A protein surface that mixes nonpolar side chains with charges of both signs poses a chemical problem: a binder has to cover the greasy parts while replacing the water it strips from the polar ones. Here that surface belonged to a haemolysin-type calcium binding-related domain-containing protein from a Pseudomonadota bacterium, and the binder was a nanobody. Every complex was a computer model, and every outcome was predicted from those models rather than measured.

The target, possibly one domain of the full protein: MSCCIPNKILQLVERNLPLSVGWRSIDQVFFDATVDPAGITVTMTGSDLVISYGTSDQLTIENWTDADYRIEQFHFAWDSSTLTDFQMDGLIAP

The starting nanobody, numbered sequentially rather than by an antibody scheme: QVQLQESGGGLVQPGGSLRLSCAASGTGQAQWLVGWYRQAPGKERELVASIRGVKHPIYAESVEGRFTISRDNVKNTLYLQMNSLKPEDTAMYYCRDMPMKSWGQGTQVTVSS

The two are predicted to dock like this:
Amino acid sequence: MSCCIPNKILQLVERNLPLSVGWRSIDQVFFDATVDPAGITVTMTGSDLVISYGTSDQLTIENWTDADYRIEQFHFAWDSSTLTDFQMDGLIAP
Amino acid sequence: QVQLQESGGGLVQPGGSLRLSCAASGTGQAQWLVGWYRQAPGKERELVASIRGVKHPIYAESVEGRFTISRDNVKNTLYLQMNSLKPEDTAMYYCRDMPMKSWGQGTQVTVSS
């Protein structure tokens, strides 16, 4: 684990593409067992996706509107489920 | 602020086709992440298709292979081509600019014999 992995996140998996950098290179997020997928809140701020997954826990994915910056899978140890980028699009609060 | 206007809905028989349009106007951009939602009577509004830019469309499993989302950046218009329509597709259809949190007023699609 590195000091840059957000709280309650076990792993960030990089894309197998040489053009990716930083958050651009991440295609999977693994949440630990304390994060219930039914309890997350998803919003957008400008072009960025903001996932609130705990009282003070939030993940900001910059440039969510750009296909090259998509995170395609969000895994939840809570119930062994996975949410896709499409399902995250569908969860964006009105 | 972005204003969205849907059109192209109507009454069609099962197996028929319709093409929905969503014209965007006003300040801001309707080109980043846009989508079509639908709401059938007694059901929650659900995302049907989304697209980033002019490529990378993504679809709900229930419409994949039958519906096509596309976008014309010159006309600033989002489209939903709906083929092989089924009675289950009957709903009010809305377009949305997700970053701007803008919705259209909706256009009714009714599929019945």

On the target, Asp85, Phe86, Asp89 and Gly90 lay in helix, Met44 lay in a strand, and loops supplied Trp64 to Ala67, Arg70 and Ile92 to Pro94. The nanobody met them with all three CDR loops and part of its framework. Each trial made one substitution in the best design so far, called the reference.

In trial 1, scoring Y59I suggested much poorer binding to the target. Tyr59, in CDR2, had only grazed the target's Phe86, yet with isoleucine the complex could not be modelled reliably. So slight a contact did not explain the loss, and the tyrosine may have supported the nanobody's own structure.

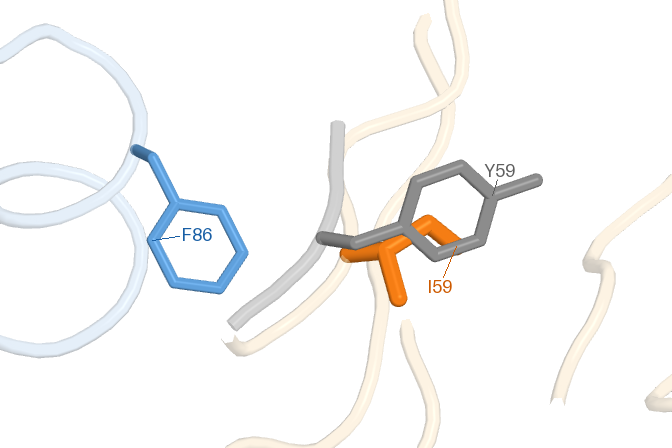
Y59I beside the target's Phe86, with the old side chain gray, the new one orange and target residues blue. Throughout, dashed lines are the polar contacts of just the one model drawn; only those that persist from model to model count as bonds in the text.

In trial 2, the predicted effect of L33D on binding was strongly negative. Leu33, in CDR1, had rested against the target's Thr65 and Asp89, and the variant found no dependable binding position. Aspartate probably gave up nonpolar packing while bringing a negative charge close to another.

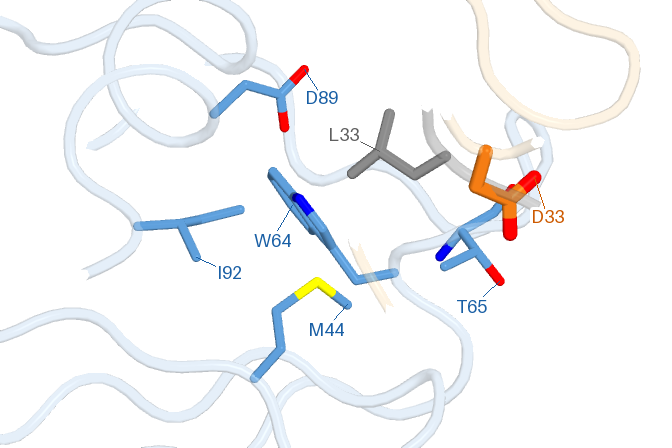
L33D laid onto the reference pose, near the target's Thr65 and Asp89.

In trial 3, variant L33R was predicted to be sharply affinity-lowering. Arginine could in principle have paired with the target's Asp89, but no credible complex emerged. Charge repulsion alone therefore seemed unable to explain why this position resisted change.

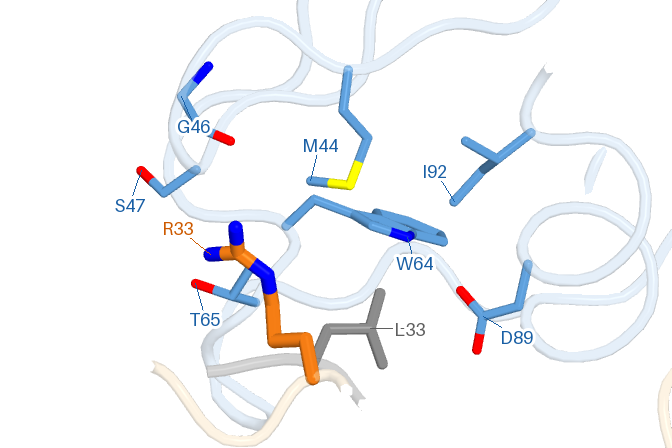
L33R laid onto the reference pose, among the target's Met44, Thr65 and Asp89.

In trial 4, scoring R96S suggested far weaker binding. Arg96, in CDR3, had hydrogen-bonded to the backbone of the target's Ile92 and Ala93. Serine was presumably too short to reach that loop, and the nanobody's placement became uncertain.

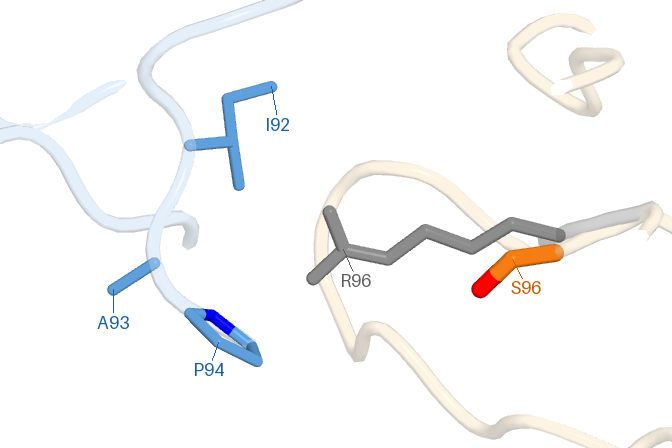
R96S laid onto the reference pose, facing the target's Ile92, Ala93 and Pro94.

In trial 5, the modelled effect of L33S on binding was heavily negative. Small, uncharged serine also left the pose unresolved. Taken with aspartate and arginine, it implied that the space beside the target's Thr65 suited a nonpolar side chain of about leucine's size, although no other nonpolar residue was tried.

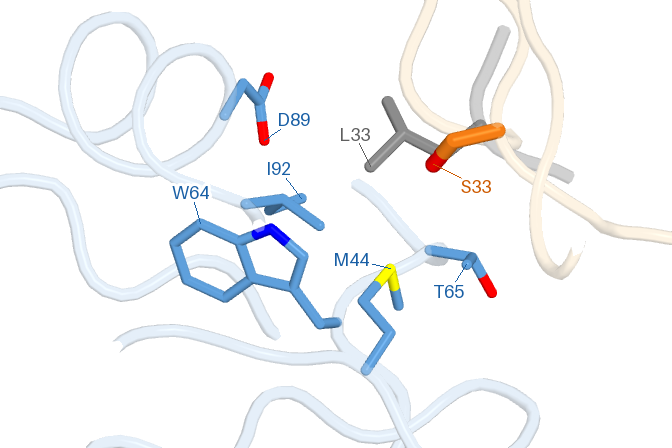
L33S laid onto the reference pose, near the target's Trp64, Thr65 and Asp89.

In trial 6, variant R52M was computed to be strongly affinity-lowering. Arg52, in CDR2, had formed a salt bridge with the target's Asp89, hydrogen-bonded to the backbone of Trp64, and lain against Thr65, Ala67 and Arg70. Methionine kept a long, flexible chain but had neither the charge nor the hydrogen-bond donors. It yielded no trustworthy complex, which suggested that length alone was insufficient.

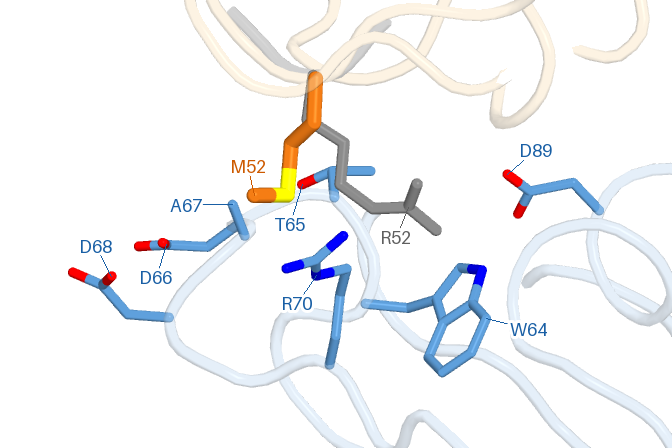
R52M laid onto the reference pose, with the target's Trp64, Arg70 and Asp89.

In trial 7, scoring S50T suggested essentially unchanged binding. Ser50, in CDR2, had hydrogen-bonded to the target's Asp89, whereas threonine, with its extra methyl group, leaned on Phe86. The polar contact lost and the nonpolar contact gained appeared to cancel, and the starting design remained the reference.

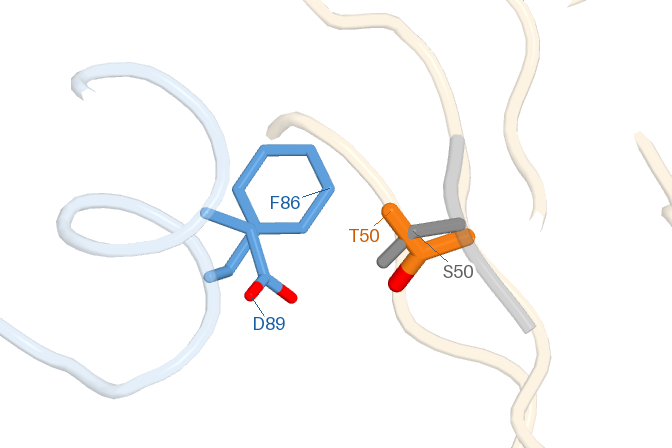
S50T beside the target's Phe86 and Asp89.

In trial 8, the predicted effect of R52P on binding was severely negative. Proline could not reproduce arginine's bonds to the target's Trp64 and Asp89, and its ring may also have distorted CDR2. No convincing pose was found.

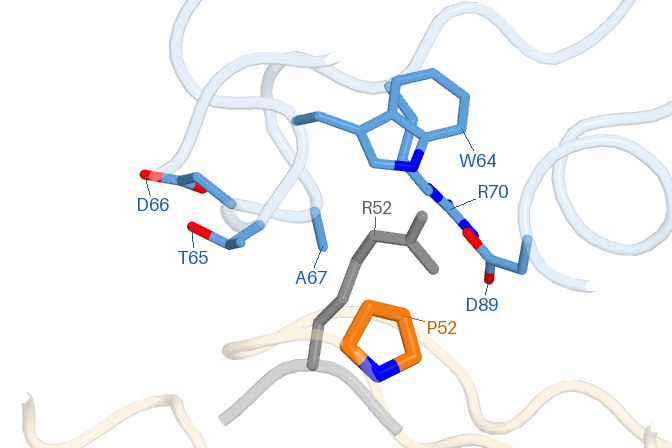
R52P laid onto the reference pose, near the target's Trp64, Thr65 and Asp89.

In trial 9, variant I58N was predicted to be affinity-enhancing, and it became the reference. Ile58, in CDR2, had packed against the target's Phe86. Asparagine kept that contact and added a hydrogen bond to Asp85, so a compact amide seemed to suit this boundary between an aromatic ring and an acid. Elsewhere, the nanobody's framework residue Trp103 met the target's Pro94, while Ser50 lost its bond to Asp89 and Arg52 came close to the like charge of the target's Arg70. The gain may thus have reflected a wider adjustment as well as the new bond.

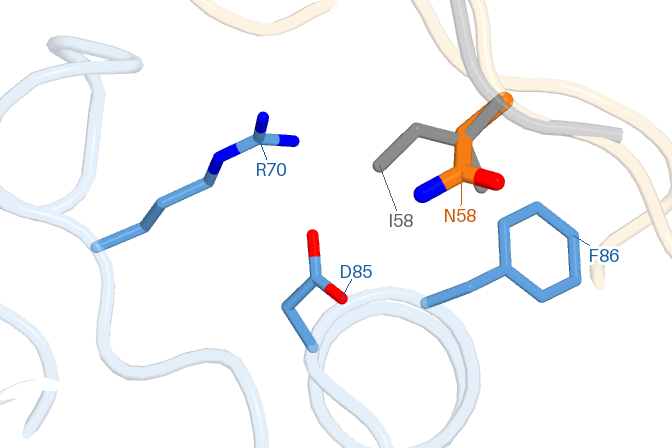
I58N with the target's Arg70, Asp85 and Phe86.

In trial 10, scoring R52F suggested much poorer binding than the new reference. Phenylalanine removed the positive charge near the target's Arg70, but also the salt bridge to Asp89 and the bond to the Trp64 backbone. The model settled on no reliable arrangement, so aromatic bulk apparently could not replace those interactions.

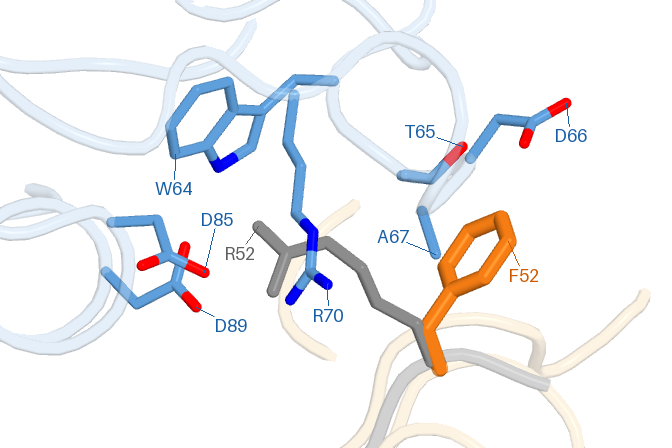
R52F laid onto the reference pose, among the target's Trp64, Arg70 and Asp89.

In trial 11, the computed effect of S50P on binding was strongly negative. Ser50 by then only brushed the target's Phe86 and Asp89, yet proline left the complex ill-defined. The lost contacts hardly accounted for this. More plausibly, proline's restricted geometry and missing amide hydrogen disturbed the nanobody's backbone.

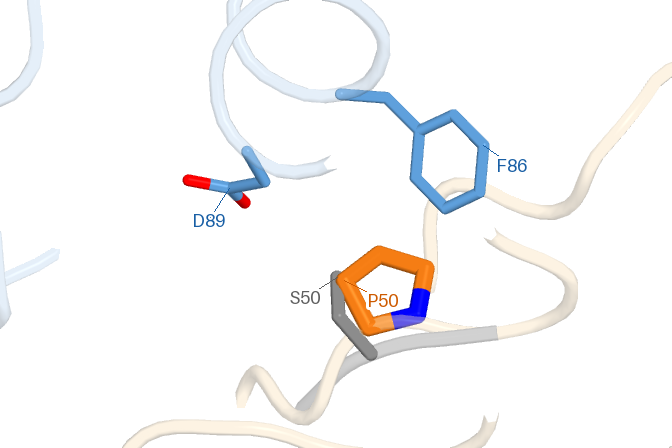
S50P laid onto the reference pose, beside the target's Phe86 and Asp89.

In trial 12, variant S50T, now combined with I58N, was modelled as affinity-enhancing and became the reference. Threonine again packed against the target's Phe86, but this time the serine it replaced had no hydrogen bond to give up, which may explain the difference from trial 7. CDR3 shifted too: Arg96 gained contact with the target's Pro94 and lost its bond to Ile92, and Met98 also left Ile92. The value of a substitution depended on the design that received it.

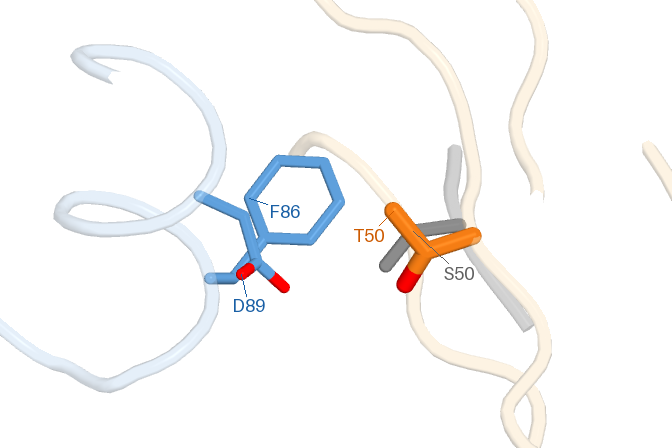
S50T in the design carrying Asn58, beside the target's Phe86 and Asp89.

In trial 13, scoring R52E suggested far weaker binding. Glutamate might have complemented the target's Arg70, but it faced likely repulsion from Asp89 and could not donate a hydrogen bond to the Trp64 backbone. No dependable pose remained, consistent with those two partners mattering more than the neighboring positive charge.

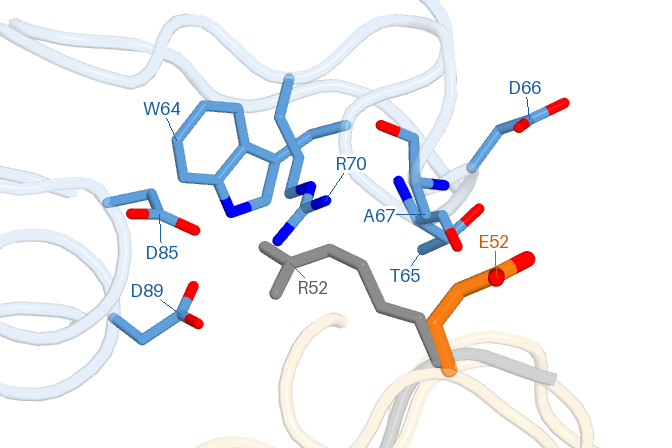
R52E laid onto the reference pose, with the target's Trp64, Arg70 and Asp89.

In trial 14, the predicted effect of P99Y on binding was negative. Pro99, in CDR3, had sat against the target's Met44, whereas tyrosine lay against Gly46 and Ser47. The nanobody's Lys101 took up packing and a backbone hydrogen bond with Met44, and Arg96 regained its bond to Ile92, but Arg96 left Pro94 and Met98 left Asp89. The new contacts did not compensate, perhaps because proline had held the loop in a better-fitting shape.

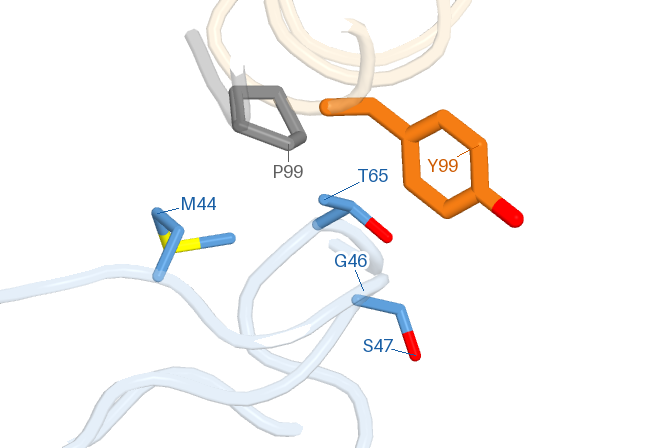
P99Y near the target's Met44, Gly46 and Ser47.

In trial 15, variant R52T was computed to be affinity-lowering, though less severely than the earlier replacements at this position. Threonine touched the target's Thr65, Asp66, Ala67 and Arg70, but the salt bridge and backbone hydrogen bond were gone. The nanobody's Leu33 gained contact with Met44 and its Thr50 with Asp89, while Arg96 lost Pro94. A small polar residue seemed to be accommodated without doing arginine's work.

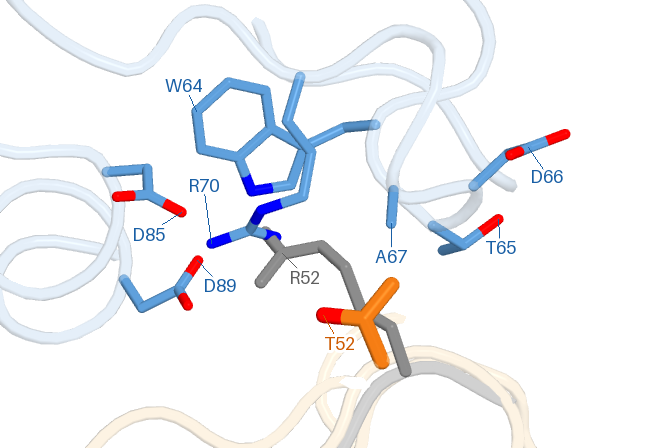
R52T among the target's Thr65, Asp66, Ala67, Arg70 and Asp89.

In trial 16, scoring R52I suggested much poorer binding. Isoleucine retained packing against the target's Ala67 and Arg70, but lost Thr65 along with the bonds to Trp64 and Asp89. As in trial 15, Thr50 met Asp89 and Arg96 lost Pro94. Isoleucine, like threonine, branches near the backbone, so its larger penalty may have come from putting a bulkier, wholly nonpolar group in polar surroundings.

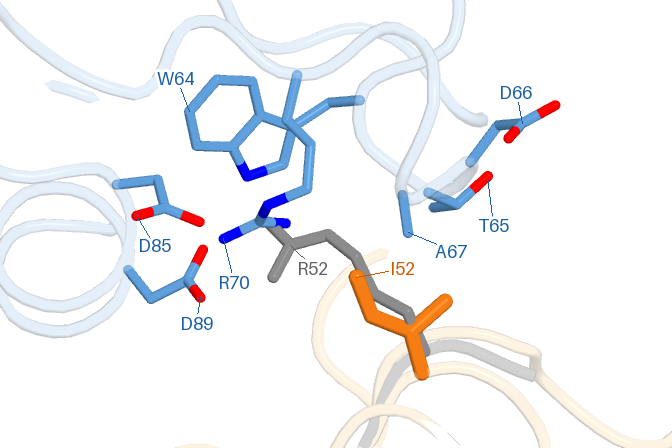
R52I with the target's Thr65, Ala67, Arg70 and Asp89.

In trial 17, the modelled effect of N58Y on binding was strongly negative. In this reference Asn58 still packed against the target's Phe86, although its bond to Asp85 was no longer seen. Tyrosine produced no credible complex. Since both isoleucine and asparagine had fitted, the large ring was probably too bulky.

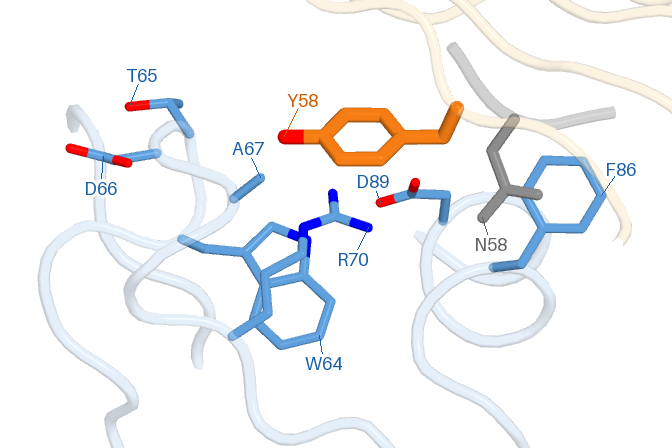
N58Y near the target's Ala67, Arg70, Phe86 and Asp89.

The best design overall was that of trial 12, carrying I58N and S50T. It was predicted to bind far better than the start, although its modelled interface was only moderately certain.

Its sequence: QVQLQESGGGLVQPGGSLRLSCAASGTGQAQWLVGWYRQAPGKERELVATIRGVKHPNYAESVEGRFTISRDNVKNTLYLQMNSLKPEDTAMYYCRDMPMKSWGQGTQVTVSS

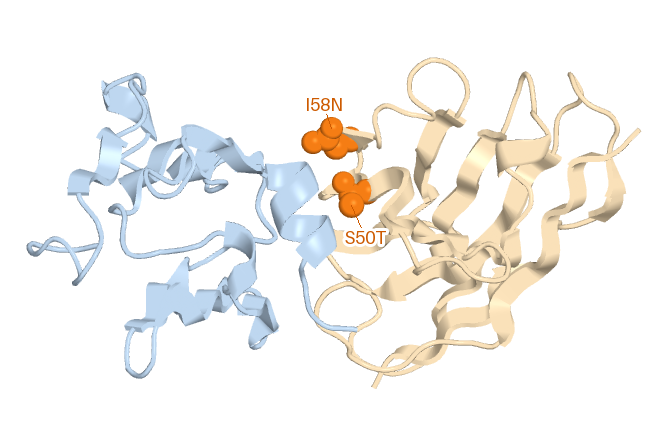
The whole final complex, with the target pale blue, the nanobody pale orange and the substituted side chains as orange spheres.

The predictions favored a binder that paired its polar groups precisely and packed compact side chains around them. They favored arginine at position 52, bridging the target's Asp89 and Trp64 backbone despite the nearby Arg70, and arginine at 96, long enough to reach the backbone of Ala93. Leucine was preferred at 33 against the target's Thr65, and proline at 99 against Met44. Around the target's Phe86, where the framework's Leu47 and Ala60 also packed, they favored asparagine at 58 together with threonine at 50, with tyrosine kept at 59. They disfavored every tested replacement of Arg52, charged or small polar residues at 33, serine at 96, proline at 50, and bulky tyrosine at 58 or 99.